Tuning a nanobody against an SH3 domain-containing protein

The surface this nanobody covers is a patch of strands and loops on an SH3 domain-containing protein from Sordariales, mixing aromatic rings, charged side chains and exposed backbone. All structures and binding effects here are predicted from modelled interfaces, not measured.

Target sequence: MKLTSTLTLALPLLTFATPLTLNTRDAGTAKTCSINSQAVVNCRAGPSRDYSIVRIAQPQQQLSIQCMLDGEPIDGEKAWGYIPSWDCWLSIRWTDLGCKRALPTCS

Starting binder: EVQLVESGGGLVQAGGSLGLSCSASGLTISFYAMGWYRQAPGKQREFVARITADGYADYADTVKGRFTISRDNAKNTVYLQMNSLKPEDTAVYYCSSKVTADLTYWGQGTLVTVSS

Numbering is sequential along each chain, with no antibody scheme. Every mutation is in the binder, and each trial builds on the incumbent, the best design so far.

Binder A33 shares a backbone hydrogen bond with target P84 and rests against W86 and D87, while binder D58 has no steady contact. True or false: A to R at position 33 with D to R at position 58 weakens predicted binding? True, greatly. No reliable pose emerges, and either arginine could be responsible.

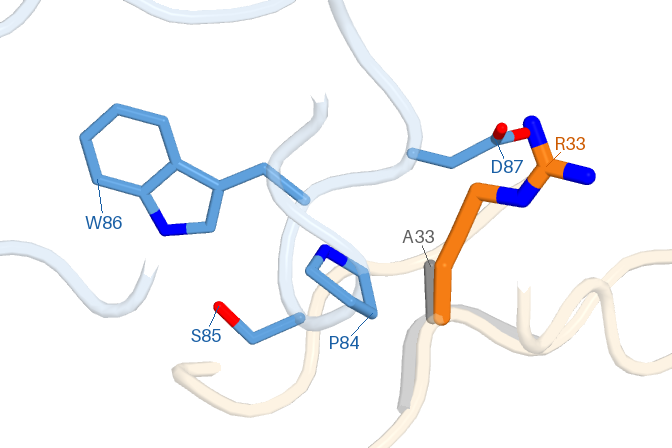
A to R at position 33, overlaid on the earlier pose near target P84 to D87, with the old side chain gray, the new orange and the target blue. Only one of the repeated predictions is pictured each time, with dashes for its possible hydrogen bonds; the discussion ignores those that don't recur across predictions.

Binder A53 hydrogen-bonds to the backbone of target S85, while K98 and T100 touch target Y82 and Q66, respectively. Can you order A to T at position 53, K to W at position 98 and T to L at position 100 without losing binding? No, predicted binding drops sharply. The binder cannot be placed confidently, perhaps because of added bulk.

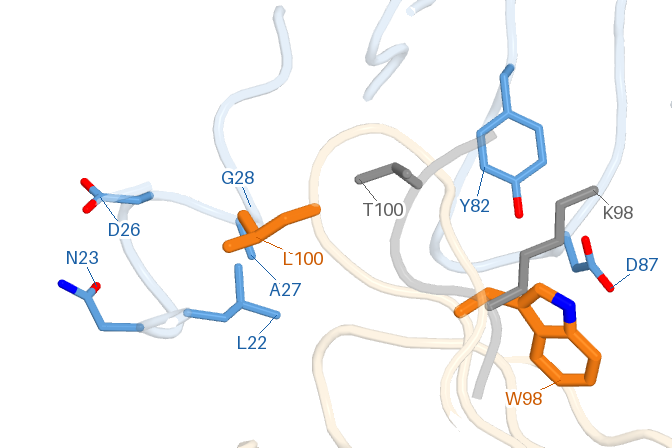
The mutations to L100 and W98, overlaid on the earlier pose near target A27, Y82 and D87.

Binder Y32 lies against target P84, and binder D102 against target S107. Do Y to Q at position 32 and D to G at position 102 hold the target more firmly? Yes, the predicted hold is firmer, and both carry forward. Q32 meets target T24, and G102 only grazes S107. These contacts do not explain the gain.

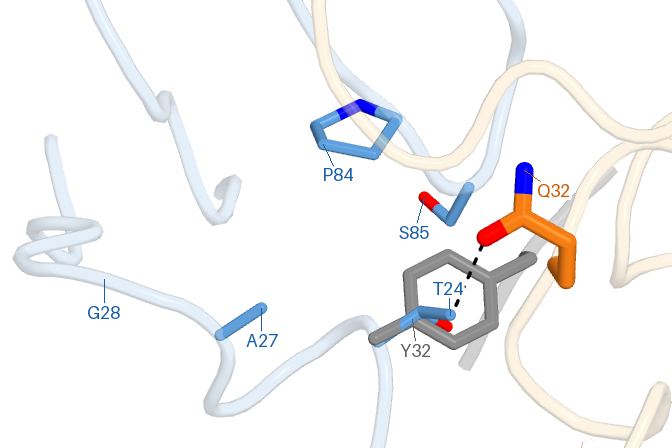
Y to Q at position 32, near target T24 and P84.

With A33 still against target P84, W86 and D87, does A to R at position 33 alone retain, exceed or fall short of the incumbent's predicted binding? It falls far short, with no dependable pose. Arginine probably cannot fit where the backbones meet.

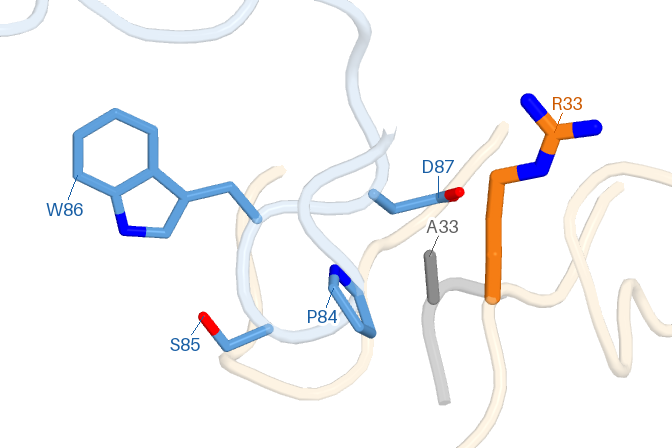
A to R at position 33, near target P84 to D87.

True or false: A to Q at position 33, replacing that same closely packed alanine, weakens predicted binding? True, by a wide margin. Neutral glutamine also leaves the pose unresolved, suggesting that size matters more than charge.

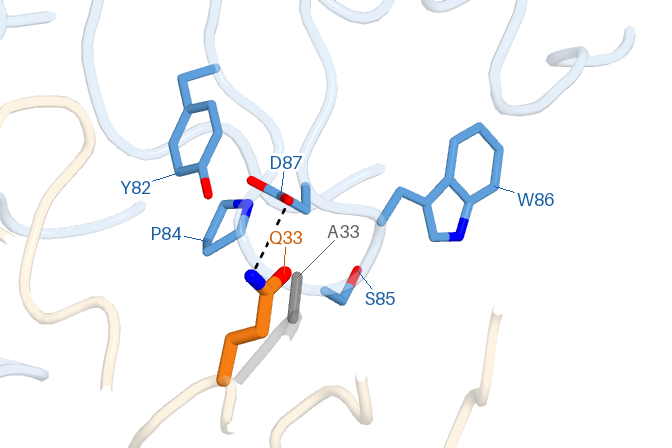
A to Q at position 33, near target P84, W86 and D87.

Binder F31 leans on target R25, and binder A53 on target S85. Can you safely order F to S at position 31 with A to L at position 53? No, expect much weaker binding. The pose is uncertain, possibly because leucine crowds the backbone pairing with S85.

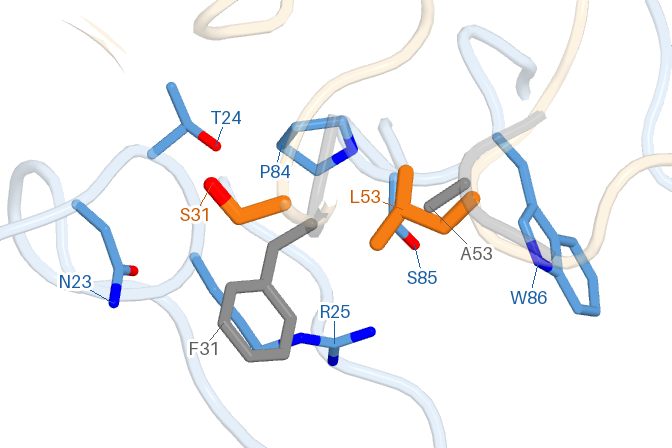
The mutations to L53 and S31, overlaid on the earlier pose near target R25 and S85.

Binder A33 adjoins target W86, binder D58 brushes target V54, and binder A101 bonds to target Q66 amid Y82, W89 and C106. Do A to T at position 33, D to N at position 58 and A to N at position 101 tighten the hold? No, the predicted hold is far looser, without a convincing pose. Enlarging either alanine may be the cause.

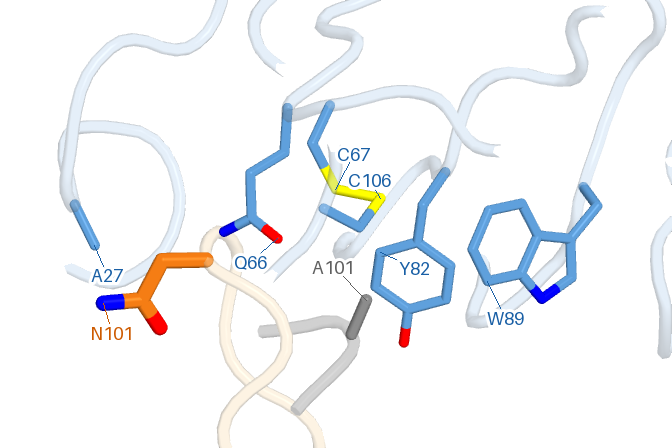
A to N at position 101, overlaid on the earlier pose near target Q66, Y82 and W89.

Binder F31 and Q32 touch target R25 and T24, respectively. How do F to K at position 31 and Q to P at position 32 compare with the incumbent? Predicted binding falls short. The pose shifts, both new residues merely skim target S85, and binder K98 gains a salt bridge to target D87. That bridge apparently cannot offset the lost packing.

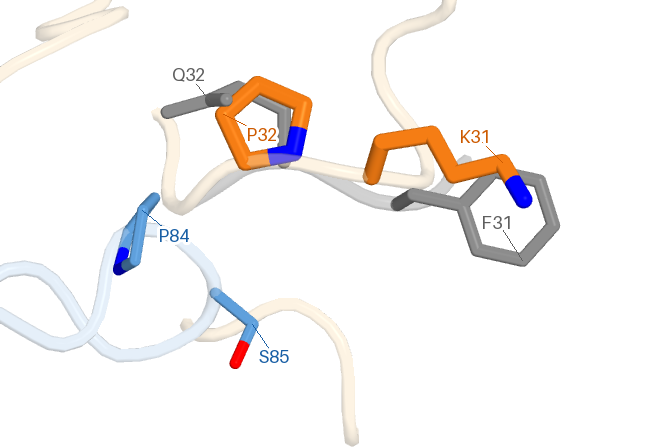
The mutations to K31 and P32 near target P84 and S85, with the old binder overlaid on the new pose.

Binder F31 meets target R25, while Q32 and V99 both meet target T24, and the valine's backbone bonds to target Q66. True or false: F to Y at position 31, Q to G at position 32 and V to L at position 99 weaken predicted binding? True, severely. No trustworthy pose remains to show why.

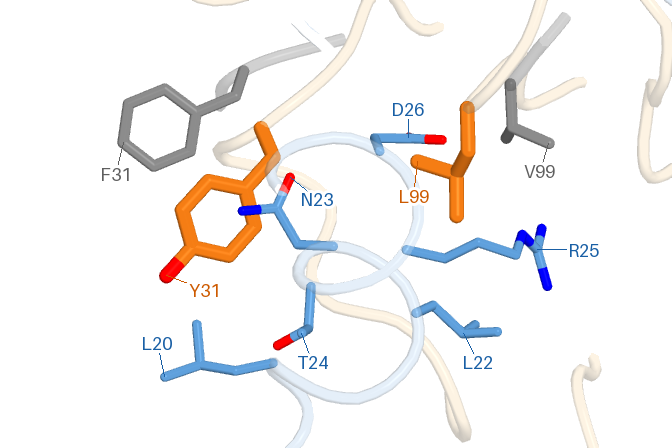
The mutations to L99 and Y31, near target L22, T24 and R25.

Binder K98 rests on target Y82. Can you order K to R at position 98 without worry? Yes, binding is predicted to improve, and the mutation stays. R98 keeps that contact, adds a backbone hydrogen bond with Y82 and reaches target D87. Arginine's broad, positive tip plausibly suits this aromatic and acidic spot.

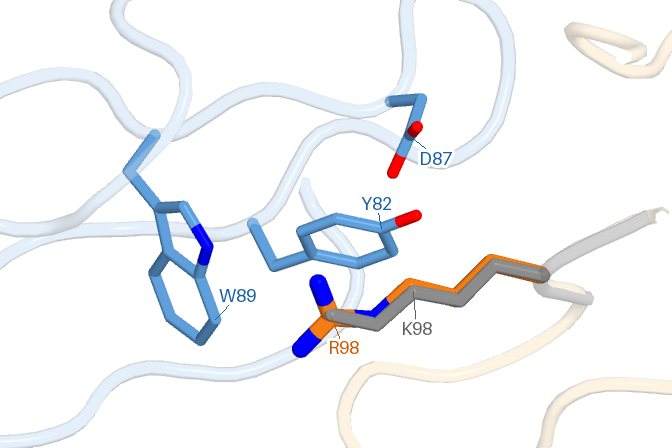
K to R at position 98, near target Y82, D87 and W89.

Binder F31 now grazes target S85, binder D58 brushes target V54, and binder T100 touches target Q66. Is the target held more firmly after F to S at position 31, D to N at position 58 and T to L at position 100? Yes, in the prediction, and all three join the incumbent. S31 stays marginal, N58 packs against V54 and hydrogen-bonds to its backbone, and L100 spans target A27 and Q66. The latter two look like the contributors, though neither is tested alone.

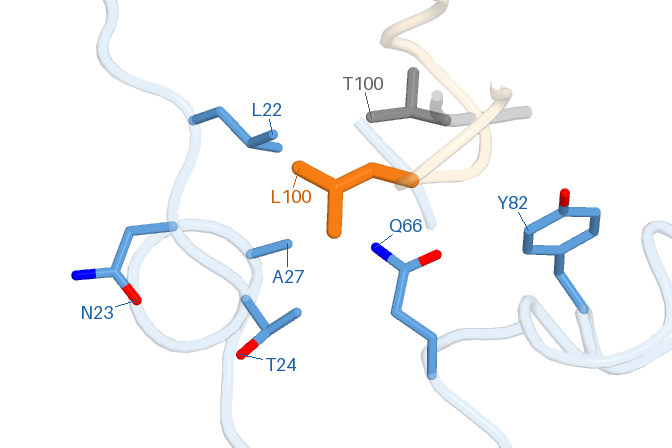
T to L at position 100, near target A27, Q66 and Y82.

Binder S31 skims target S85, binder A53 bonds to it, and binder Y56 lies against target R55. Do S to D at position 31, A to L at position 53 and Y to K at position 56 match, beat or trail the incumbent's predicted binding? They trail it badly, with no settled pose. Crowding at S85 or repulsion from R55 could explain this.

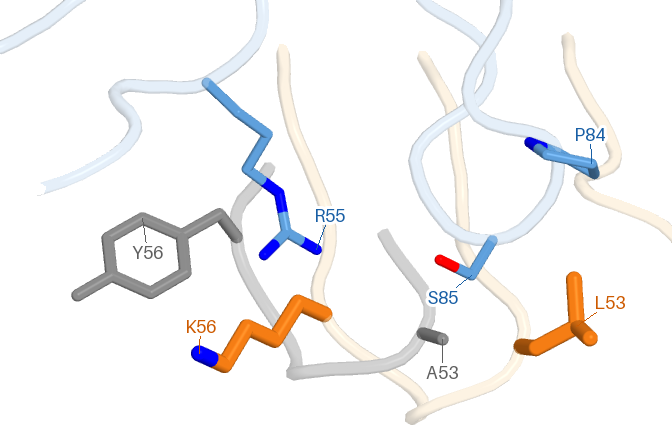
The mutations to L53 and K56, near target R55, P84 and S85.

Binder V99 now barely reaches target P84, binder L100 covers target A27 and Q66, and binder Y105 has no steady partner. True or false: V to I at position 99, L to S at position 100 and Y to L at position 105 weaken predicted binding? True. I99 gains target L22 and a backbone bond to Q66, but S100 makes only glancing contact and L105 nothing steady. Losing the packing of L100 may outweigh the gains.

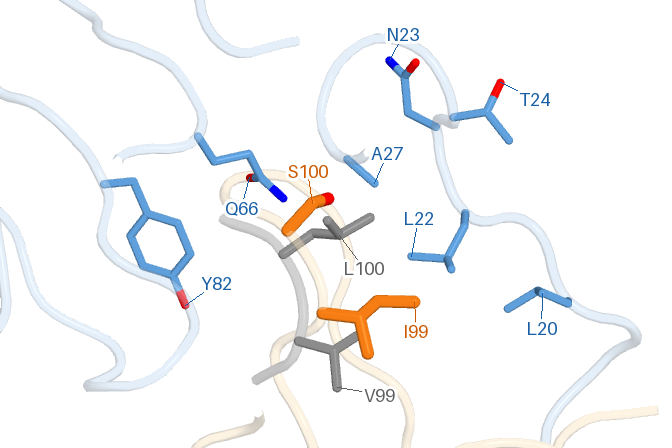
The mutations to S100 and I99, near target L22, A27 and Q66.

Binder L27 and Y105 lack steady contacts, while L100 sits on target A27 and Q66. Is it safe to order L to S at position 27, L to I at position 100 and Y to D at position 105? No, predicted binding falls steeply. I100 keeps both partners and D105 forms a salt bridge with target R25, but binder N58 and R98 lose their hydrogen bonds. The mutations may disturb how the loops sit.

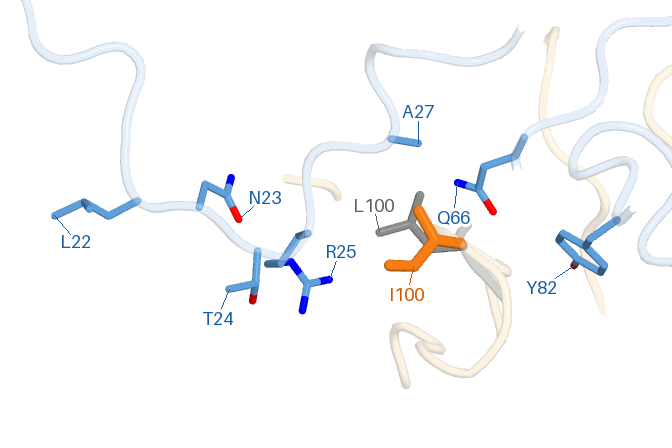
L to I at position 100, near target R25, A27 and Q66.

Binder S31 grazes target S85, binder A33 bonds to target P84 and S85, and binder D54 forms a salt bridge with target R55. Do S to V at position 31, A to F at position 33 and D to E at position 54 give a firmer grip? No, the modelled grip is far weaker, with no credible pose. Phenylalanine is the likeliest culprit, given the other substitutions for A33.

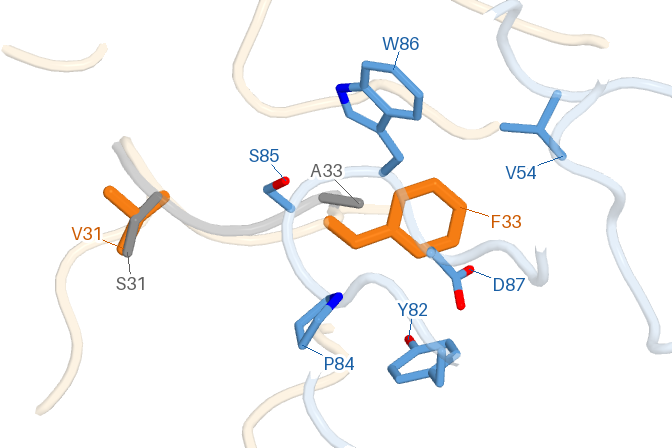
The mutations to F33 and V31, overlaid on the earlier pose near target P84 to D87.

Binder Y56 presses against target R55. Does Y to S at position 56 retain, exceed or fall short of the incumbent's predicted binding? It falls far short, although serine hydrogen-bonds to R55. A broad ring against arginine seems worth more here than a small polar contact.

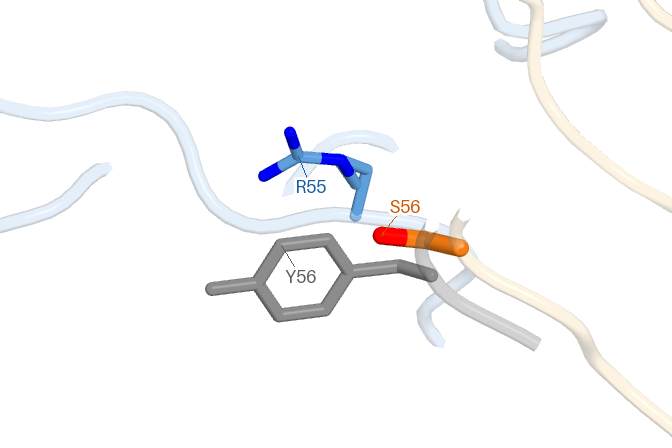
Y to S at position 56, beside target R55.

Binder V99 brushes target P84, and binder A101 nestles among target Y82, W89 and C106. True or false: V to I at position 99 with A to Y at position 101 weakens predicted binding? True. Y101 adds target L69 and S107, but binder A33 loses its bond to P84, and binder R98 loses its bond to Y82 and its contact with target D87. The larger ring may pry the central interface apart.

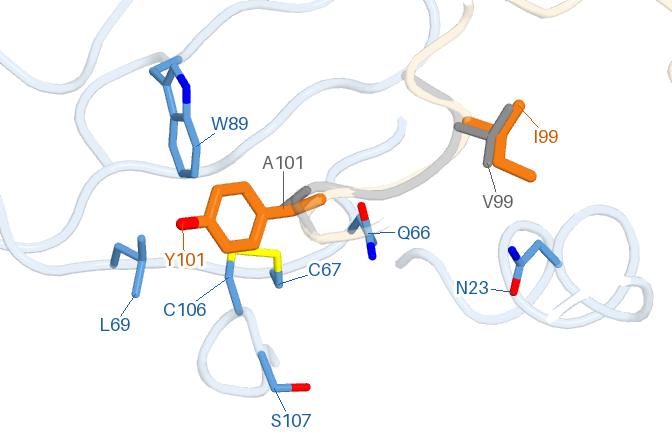
The mutations to Y101 and I99 near target Q66, L69 and W89, with the old binder overlaid on the new pose.

The best design carries S31, Q32, N58, R98, L100 and G102. Its interface is confidently modelled, and it is predicted to bind far better than the starting nanobody.

Final binder: EVQLVESGGGLVQAGGSLGLSCSASGLTISSQAMGWYRQAPGKQREFVARITADGYANYADTVKGRFTISRDNAKNTVYLQMNSLKPEDTAVYYCSSRVLAGLTYWGQGTLVTVSS

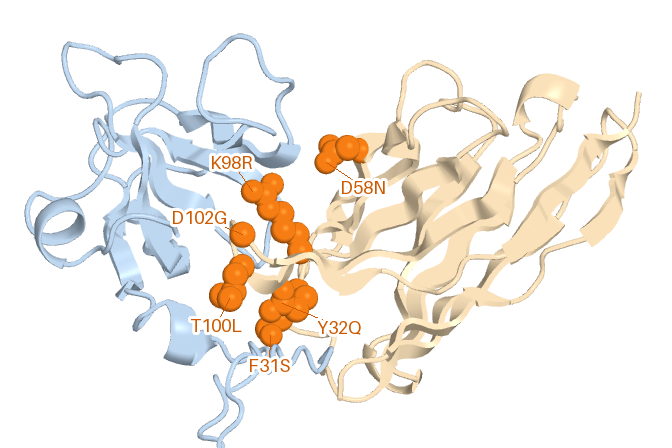
The final complex, with the target pale blue, the binder pale orange and the changed side chains as orange spheres.

The predictions favor a binder that pairs its backbone closely with target P84 and S85, using small alanines at positions 33 and 53. Around these, they favor salt bridges from binder R50 to target D87 and from binder D54 to target R55, an aromatic ring at position 56, and arginine at position 98 against target Y82. Asparagine at 58, leucine at 100 and alanine at 101 complete the interface, though their support comes from combined mutations. The predictions argue against enlarging the alanines, removing the ring at 56, or gaining peripheral contacts at the cost of the central hydrogen bonds.